# Tuning a minibinder against the ribonuclease P protein

The binder covers a broad surface of the ribonuclease P protein component from Hyphomicrobiales: the face of a β-sheet, both of its edges, and neighboring helices rich in arginine and lysine. In the starting model, this 74-residue minibinder lays helix 2 across the sheet and pairs a strand with each edge. All structures and binding effects here are computed predictions, with no experimental measurement behind them.

Target sequence: MREPRAHVTIGRLTKRPDFVAAASGRRFHTERMTVQARLREPSDPDTSGTGLRVGLTVTKRVGHATERNRIKRRLRAAVPVAAQDFATINADVVIIGRRDILTADYDVLIDDLRRALRVVTKPKSAHLSDRPLPSSPPLKGERRGHSHA

Starting binder: QPEGEEEVDLASLRATLEEAKNPENILEYAEIIIAAYVMYKAAMTSAKYIEMEVDDEELPAYVDEFTAYLDANQ

The two are predicted to dock like this:
């Protein structure tokens, strides 16, 4: 965003314990990026039914301004393509880009994002009791996502 | 290229913030801290898409803010 308007807040931002919820969720790491997501609850009156929300982020330490802009530009191009199959999932997603994006092929970036989105938007596998047992464990492994890959 | 998944929950966030109080460790945990901050900003704006840059020098302030928030909500 080029310039946000003056920040006008009358206590509303402090009434929501969103820091903890925003920090929780699943993460997926590749050499090029980290992707983290949280699933929004249907009972949350502010976010129900809005679909996928995406934040693109780099830190200043990943490189010079030109390099940071290129990383953001490459991710900006890749996200709509990678996320199209996830667009209706009610999740908040953050993508943190790293320097390796500068030298990656575009199709590698797409593949990273698709794999990450598949992992981080999975429904929770735990029941209310959080028992692991009949969560349909794969025959080849006990960890989710390993049985087919 | 290491790939991996993990779950970030309240206990692991507390452990991360405690480790990040040490300046030698804060960069190791920077991505967790940044993700929380960006998600918070996105929720506050109700935007479907945002782009942000984060200055690593601001990370200690974010750690302090998260720590204070967790302490106040226990």
């Amino acid at each position: 965003m080029r310039e946000p308007r003056a920040h006008v807040t009358i206590g509303r931002l402090t009434k929501r314990p969103d820091f903890v919820a925003a920090a929780s969720g699943r993460r997926f790491h590749t050499e090029r990026m980290t992707v983290q997501a949280r699933l929004r609850e249907p009972s949350d009156p502010d976010t129900s039914g809005t679909g996928l929300r995406v934040g693109l982020t780099v830190t200043k330490r990943v490189g010079h301004a030109t390099e940071r802009n290129r990383i953001k530009r490459r991710l900006r191009a890749a996200v709509p393509v990678a996320a199209q199959d996830f667009a209706t999932i009610n999740a908040d997603v953050v993508i943190i880009g790293r320097r390796d994006i500068l030298t990656a092929d575009y199709d590698v970036l797409i593949d990273d994002l698709r794999r990450a989105l598949r992992v981080v938007t999975k429904p929770k596998s735990a029941h209310l009791s959080d028992r692991p047992l009949p969560s349909s464990p794969p025959l080849k492994g006990e960890r989710r996502g390993h049985s087919h890959a | 290229q290491p790939e991996g998944e993990e779950e970030v929950d309240l206990a692991s966030l507390r452990a991360t913030l405690e480790e990040a109080k040490n300046p030698e460790n804060i960069l190791e945990y920077a991505e967790i801290i940044i993700a929380a901050y960006v998600m918070y900003k996105a929720a506050m704006t109700s935007a479907k898409y945002i782009e942000m840059e984060v200055d690593d020098e601001e990370l200690p302030a974010y750690v302090d803010e998260f720590t204070a928030y967790l302490d106040a909500n226990q």

Each variant is compared with its parent, the best design so far. Changes are always in the binder.

## The paired strands and the helix between them

The first variant is L27->V/V54->A. Binder L27, in helix 2, rests against target R61, while binder V54, in strand 2, makes backbone hydrogen bonds to target V58 and K60. L27->V/V54->A — predicted call: worse. A54 keeps those bonds and adds contact with target T59, but V27 hardly reaches R61, and helix 2 loses some packing on target I96 and Q36. The shorter side chains may support the helix less well. The starting design remains the parent.

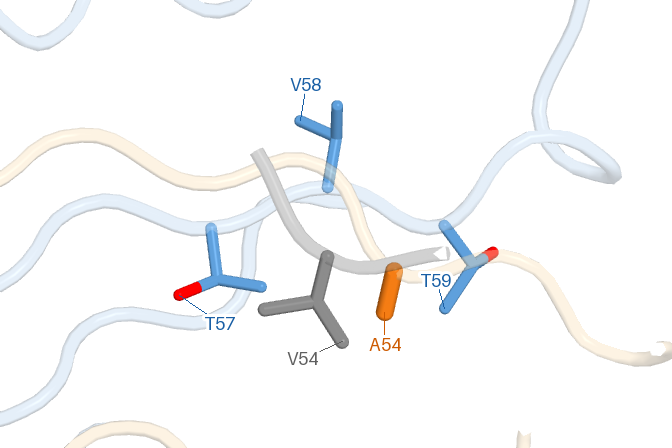
V54->A beside target T57, V58 and T59, with the old side chain gray, the new one orange and target residues blue. In every panel, a dashed line is a polar contact in that particular model; some don't hold up in repeat predictions, and the text doesn't count them.

Next comes G4->S/Y49->E. Binder G4, in strand 1, pairs with the backbone of target H29, and binder Y49, in strand 2, covers target V54 and L56. Here is the call for this pair: predicted binding is down. S4 preserves the pairing, whereas E49 only grazes target V54. Trading an aromatic ring for a charge beside hydrophobic residues is the likelier cost, although neither change is tested alone.

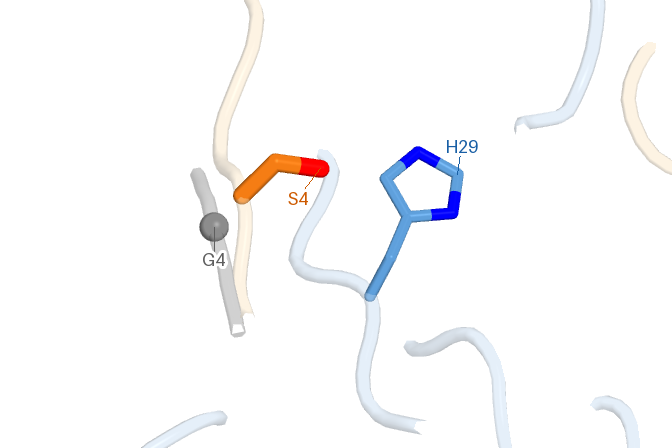
G4->S beside target H29.

In M39->R/E51->L, the binder's original methionine reaches from helix 2 to target A22, Q36, A37, V93 and V94. Its strand 2 glutamate touches target L56 and forms a salt bridge with R76. When both changes are introduced, the complex is predicted to be far weaker. No reliable pose emerges. Plausibly, a charge suits the methionine's largely nonpolar site poorly, and leucine cannot replace the salt bridge.

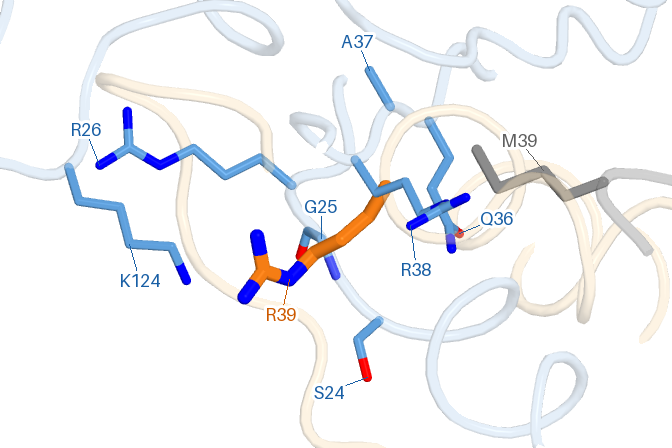
M39->R laid onto the parent's pose, near target S24, G25, R26, Q36, A37 and R38.

V8->R alters a strand 1 valine that lies against target S24 and R27 and pairs with the backbone of G25. The computed call: worse. The pose shifts and R8 finds no lasting partner. Despite a few new contacts elsewhere, the binder's N-terminal segment lets go of target F28, H29 and R115. A long, positive side chain near target R27 may unsettle this edge.

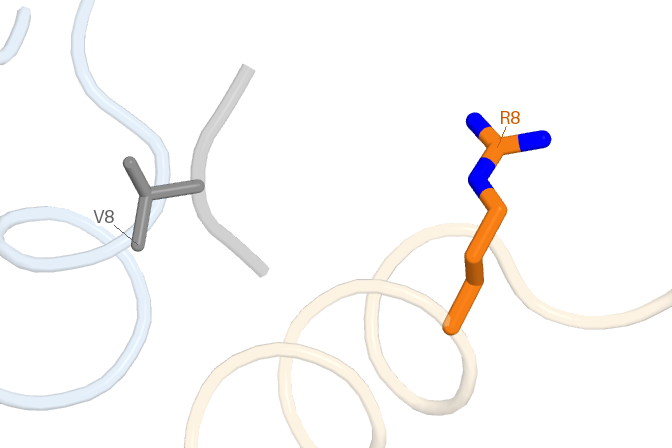
V8->R, with the parent binder laid onto the variant's pose.

E31->D/F66->Y involves helices 2 and 3. Binder E31 forms salt bridges with target R27 and R98, hydrogen-bonds to T34 and touches I96, while binder F66 rests on target F19. Here the call is that modelled binding is down. D31 keeps all but the R27 bridge, and Y66 touches target F19 and A23, as binder A36 loses contact with A23. Aspartate's shorter reach may matter, but so may the added hydroxyl.

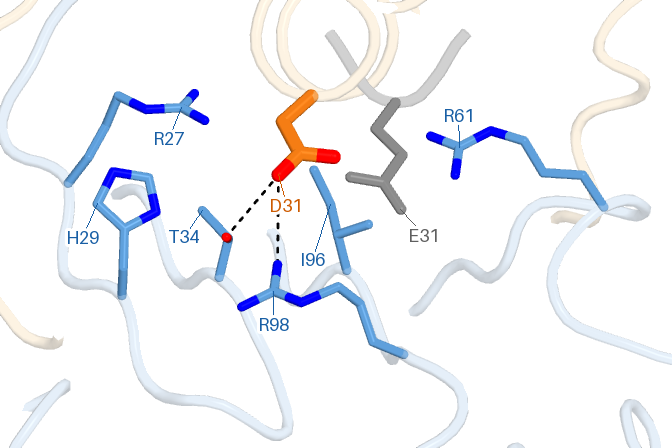
E31->D among target R27, T34, I96 and R98.

Both changes in I50->A/E53->G fall in strand 2. Binder I50 pairs with the backbone of target V54 and L56, and binder E53 touches target V58 and forms salt bridges with R68 and K72. With these introduced, the predicted complex is much weaker, and its arrangement is uncertain. Glycine cannot make the salt bridges, and both replacements favor strands less, so the pairing may fray. The parent is still the starting design.

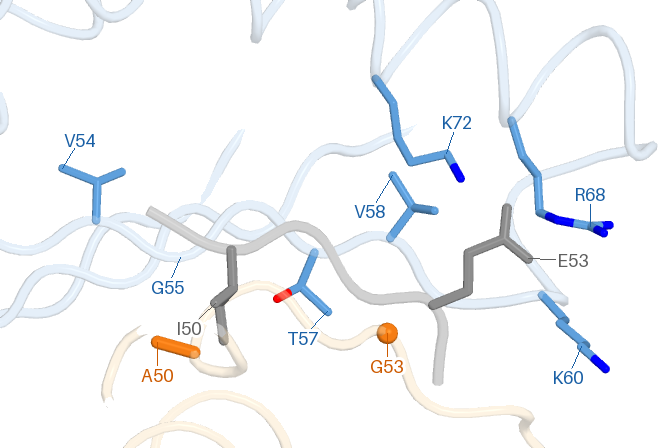
I50->A/E53->G laid onto the parent's pose, near target V54, V58, R68 and K72.

## Helix 2 and the surrounding rim

I32->Q changes a helix 2 isoleucine that lies against target R27. I32->Q — predicted call: far better. Q32 still touches R27. Binder E31 now also presses against target R98, and binder M39 exchanges target A22 and Q36 for R38 and D92. A neutral, polar amide may be a better neighbor for arginine than a branched hydrocarbon, though the contacts do not explain so large a gain. This variant becomes the parent.

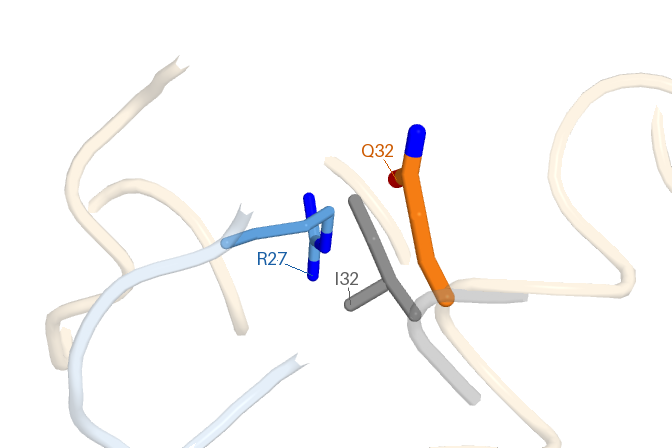
I32->Q beside target R27.

D56->Y/Y69->D alters helix 3, where D56 forms a salt bridge with target R61 and Y69 now rests on target R16 and F19. Here is the call: predicted binding is sharply down. Y56 touches target T59 and R61 without the charge pairing. D69 keeps contact with F19 but sits close to target D18, and binder L70 loses F19. The lost attraction and the new repulsion could both contribute.

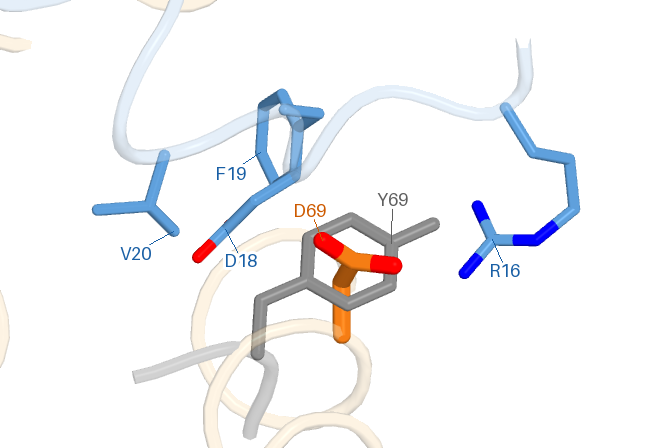
Y69->D among target R16, D18, F19 and V20.

In P2->N/E31->P, the original P2 only brushes target H29, while binder E31 engages target T34, I96 and R98. When the pair is introduced, the modelled complex is far weaker. N2 remains peripheral. P31 touches T34 but has neither the hydrogen bond nor the salt bridge. Those losses are a likely cause, and proline may also distort helix 2.

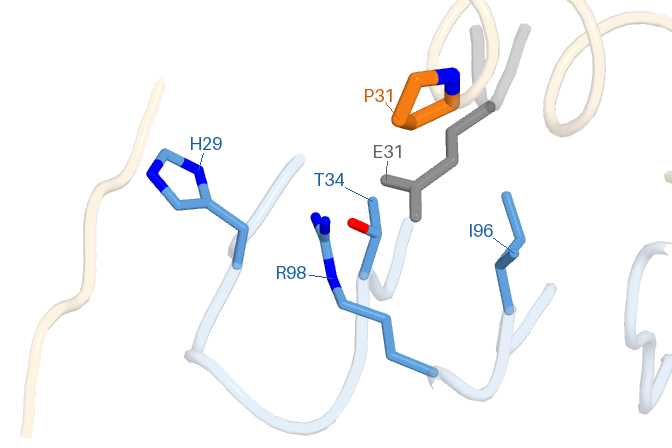
E31->P among target H29, T34, I96 and R98.

L13->M/E51->W replaces a helix 1 leucine that touches target A23, along with the glutamate that meets target L56 and R76. The predicted call: far worse. M13 has no stable contact. W51 spreads over target L56, T57, V58, K72, L75 and R76, but the salt bridge is gone, and binder Y49 and E53 lose their packing on L56 and V58, respectively. The ring may crowd its neighbors: touching more of the target need not mean fitting it better.

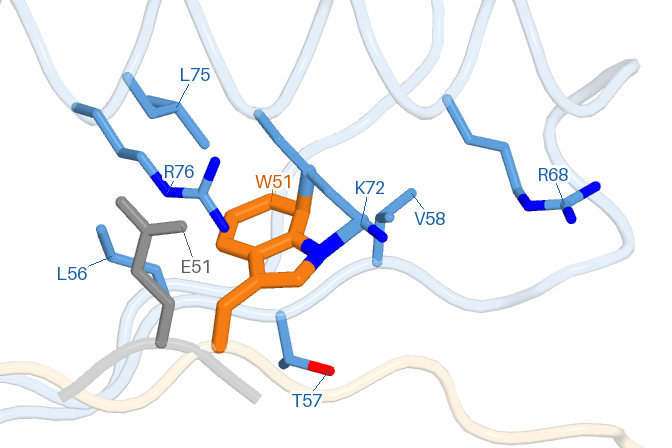
E51->W among target L56, T57, V58, K72, L75 and R76.

E3->L/E31->L exchanges two binder glutamates. E3 touches target F28 and T30 and pairs with R115, while E31 engages target T34, I96 and R98. Here is the call for the leucines: computed binding is down steeply. L3 rests on the target's T30 and E31, and L31 retains only I96. Both salt bridges disappear, suggesting that nonpolar contact is a poor substitute beside these arginines.

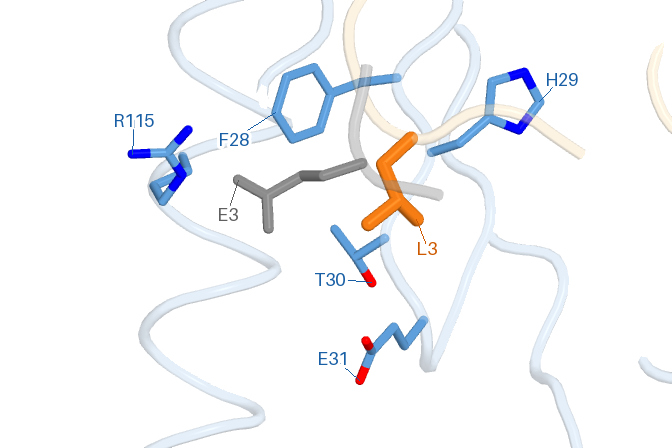
E3->L among target F28, H29, T30, E31 and R115.

D9->T/A42->F changes a loop aspartate that skims target S24 and a helix 2 alanine that just reaches target R53. With these changes, the complex is predicted to be tighter. T9 stays marginal, but F42 lies against target R53, V54, G55 and D92, with a backbone hydrogen bond to R53. The ring probably fills space that alanine leaves open, though its effect is not separated from that of T9. Both changes pass into the new parent.

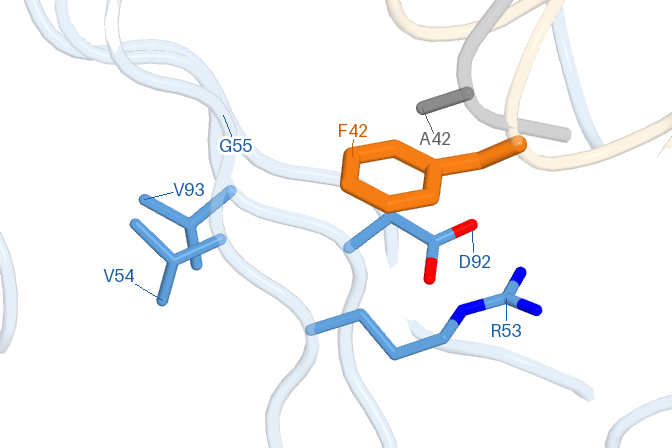
A42->F among target R53, V54, G55, D92 and V93.

E31->D/Q32->E alters neighbors in helix 2, the first contacting target T34, I96 and R98, the second target R27. E31->D/Q32->E — predicted call: far worse. There is no trustworthy pose from which to read contacts. Adjacent acids may repel each other, and aspartate is a poorer helix former. Added negative charge, it seems, does not automatically suit a basic surface.

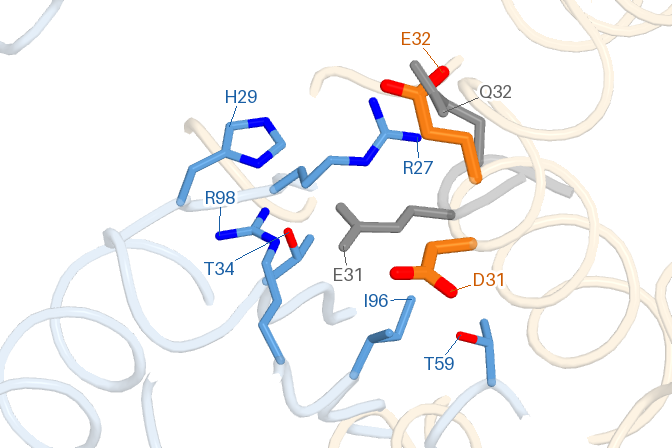
E31->D/Q32->E laid onto the parent's pose, near target R27, T34, I96 and R98.

## Strand 2, its approach loop and helix 3

E53->W replaces the binder glutamate that lies on target V58 and pairs with R68 and K72. Here is the call: expected binding is down by a wide margin. The binder can no longer be placed with confidence. Both tryptophan and the earlier glycine remove the charge, which points to the salt bridges as important, although bulk may add to the cost here.

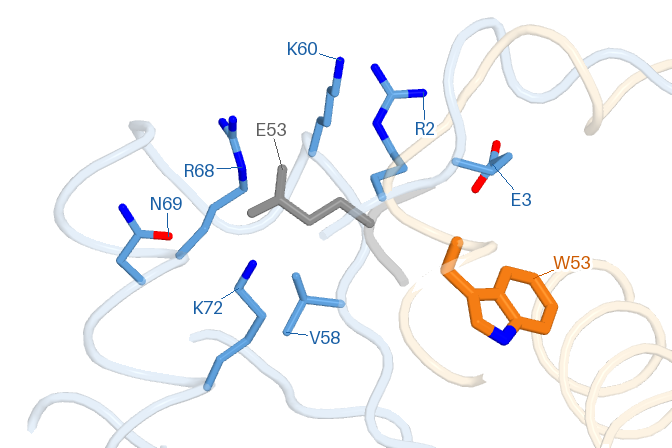
E53->W laid onto the parent's pose, near target V58, K60, R68, N69 and K72.

I50->M changes a binder residue whose backbone bonds to target V54 and L56. When methionine is introduced, the predicted complex is far weaker, with no dependable pose. The backbone bonds alone do not explain this, since methionine could make them too. Isoleucine's β-branched shape, which the earlier alanine also lacks, may hold strand 2 in position.

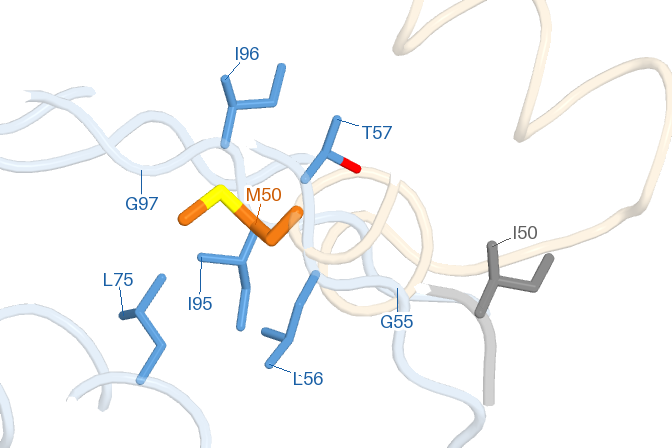
I50->M laid onto the parent's pose, near target G55, L56, T57 and I96.

S46->G/F66->I alters the loop before strand 2 and a site in helix 3. In this parent, neither residue touches the target consistently. The computed call: better. G46 brushes target D46 and R53, and I66 settles against target F19. Glycine may ease the turn into the strand, or isoleucine may fit beside F19 better than an aromatic ring does. The gain comes despite a lost salt bridge between binder E5 and target R26, and both changes are kept.

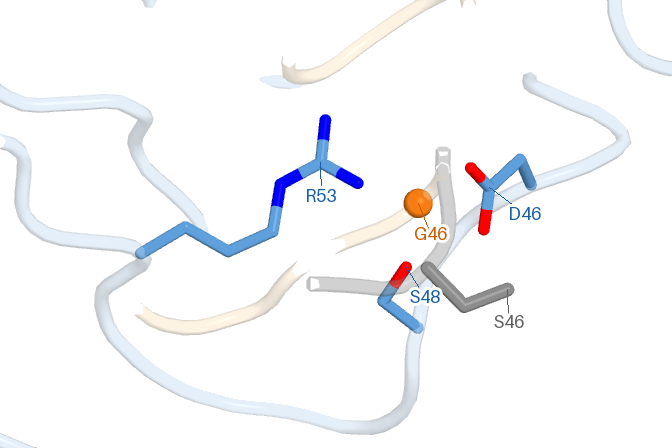
S46->G near target D46, S48 and R53.

## The whole interface

The best design carries D9->T/I32->Q/A42->F/S46->G/F66->I and is predicted to bind far better than the starting design.

Final binder: QPEGEEEVTLASLRATLEEAKNPENILEYAEQIIAAYVMYKFAMTGAKYIEMEVDDEELPAYVDEITAYLDANQ

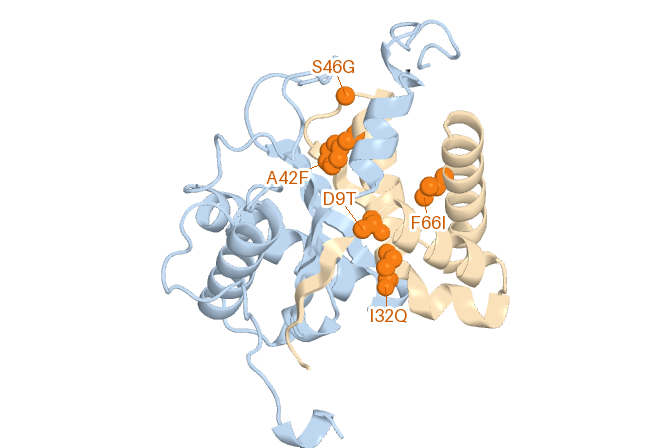
The final complex, with the target pale blue, the binder pale orange and side chains that differ from the start as orange spheres.

The predictions favor a binder that pairs with both sheet edges: binder G4, E6 and V8 along target H29, R27 and G25, and binder I50, M52 and V54 along target V54 through K60. The β-branched residues at binder positions 8 and 50 outperform the replacements tried.

Between the edges, the predictions favor nonpolar side chains: binder M39 and F42 on the sheet, Y49 over target V54 and L56, and I66, Y69 and L70 around target F19. Beside target R27, they prefer neutral, polar glutamine at binder position 32, the only gain traced to a single change. They also favor keeping acids where they meet specific basic residues: binder E3 with target R115, E31 with R98, E51 with R76, E53 with R68 and K72, and D56 with R61.

Many of these preferences rest on paired changes and remain tentative. With that caution, the predictions argue against trading salt bridges for hydrophobic bulk, putting charge into nonpolar sites, placing an acid near target D18, or choosing residues likely to disturb helix 2 or the paired strands.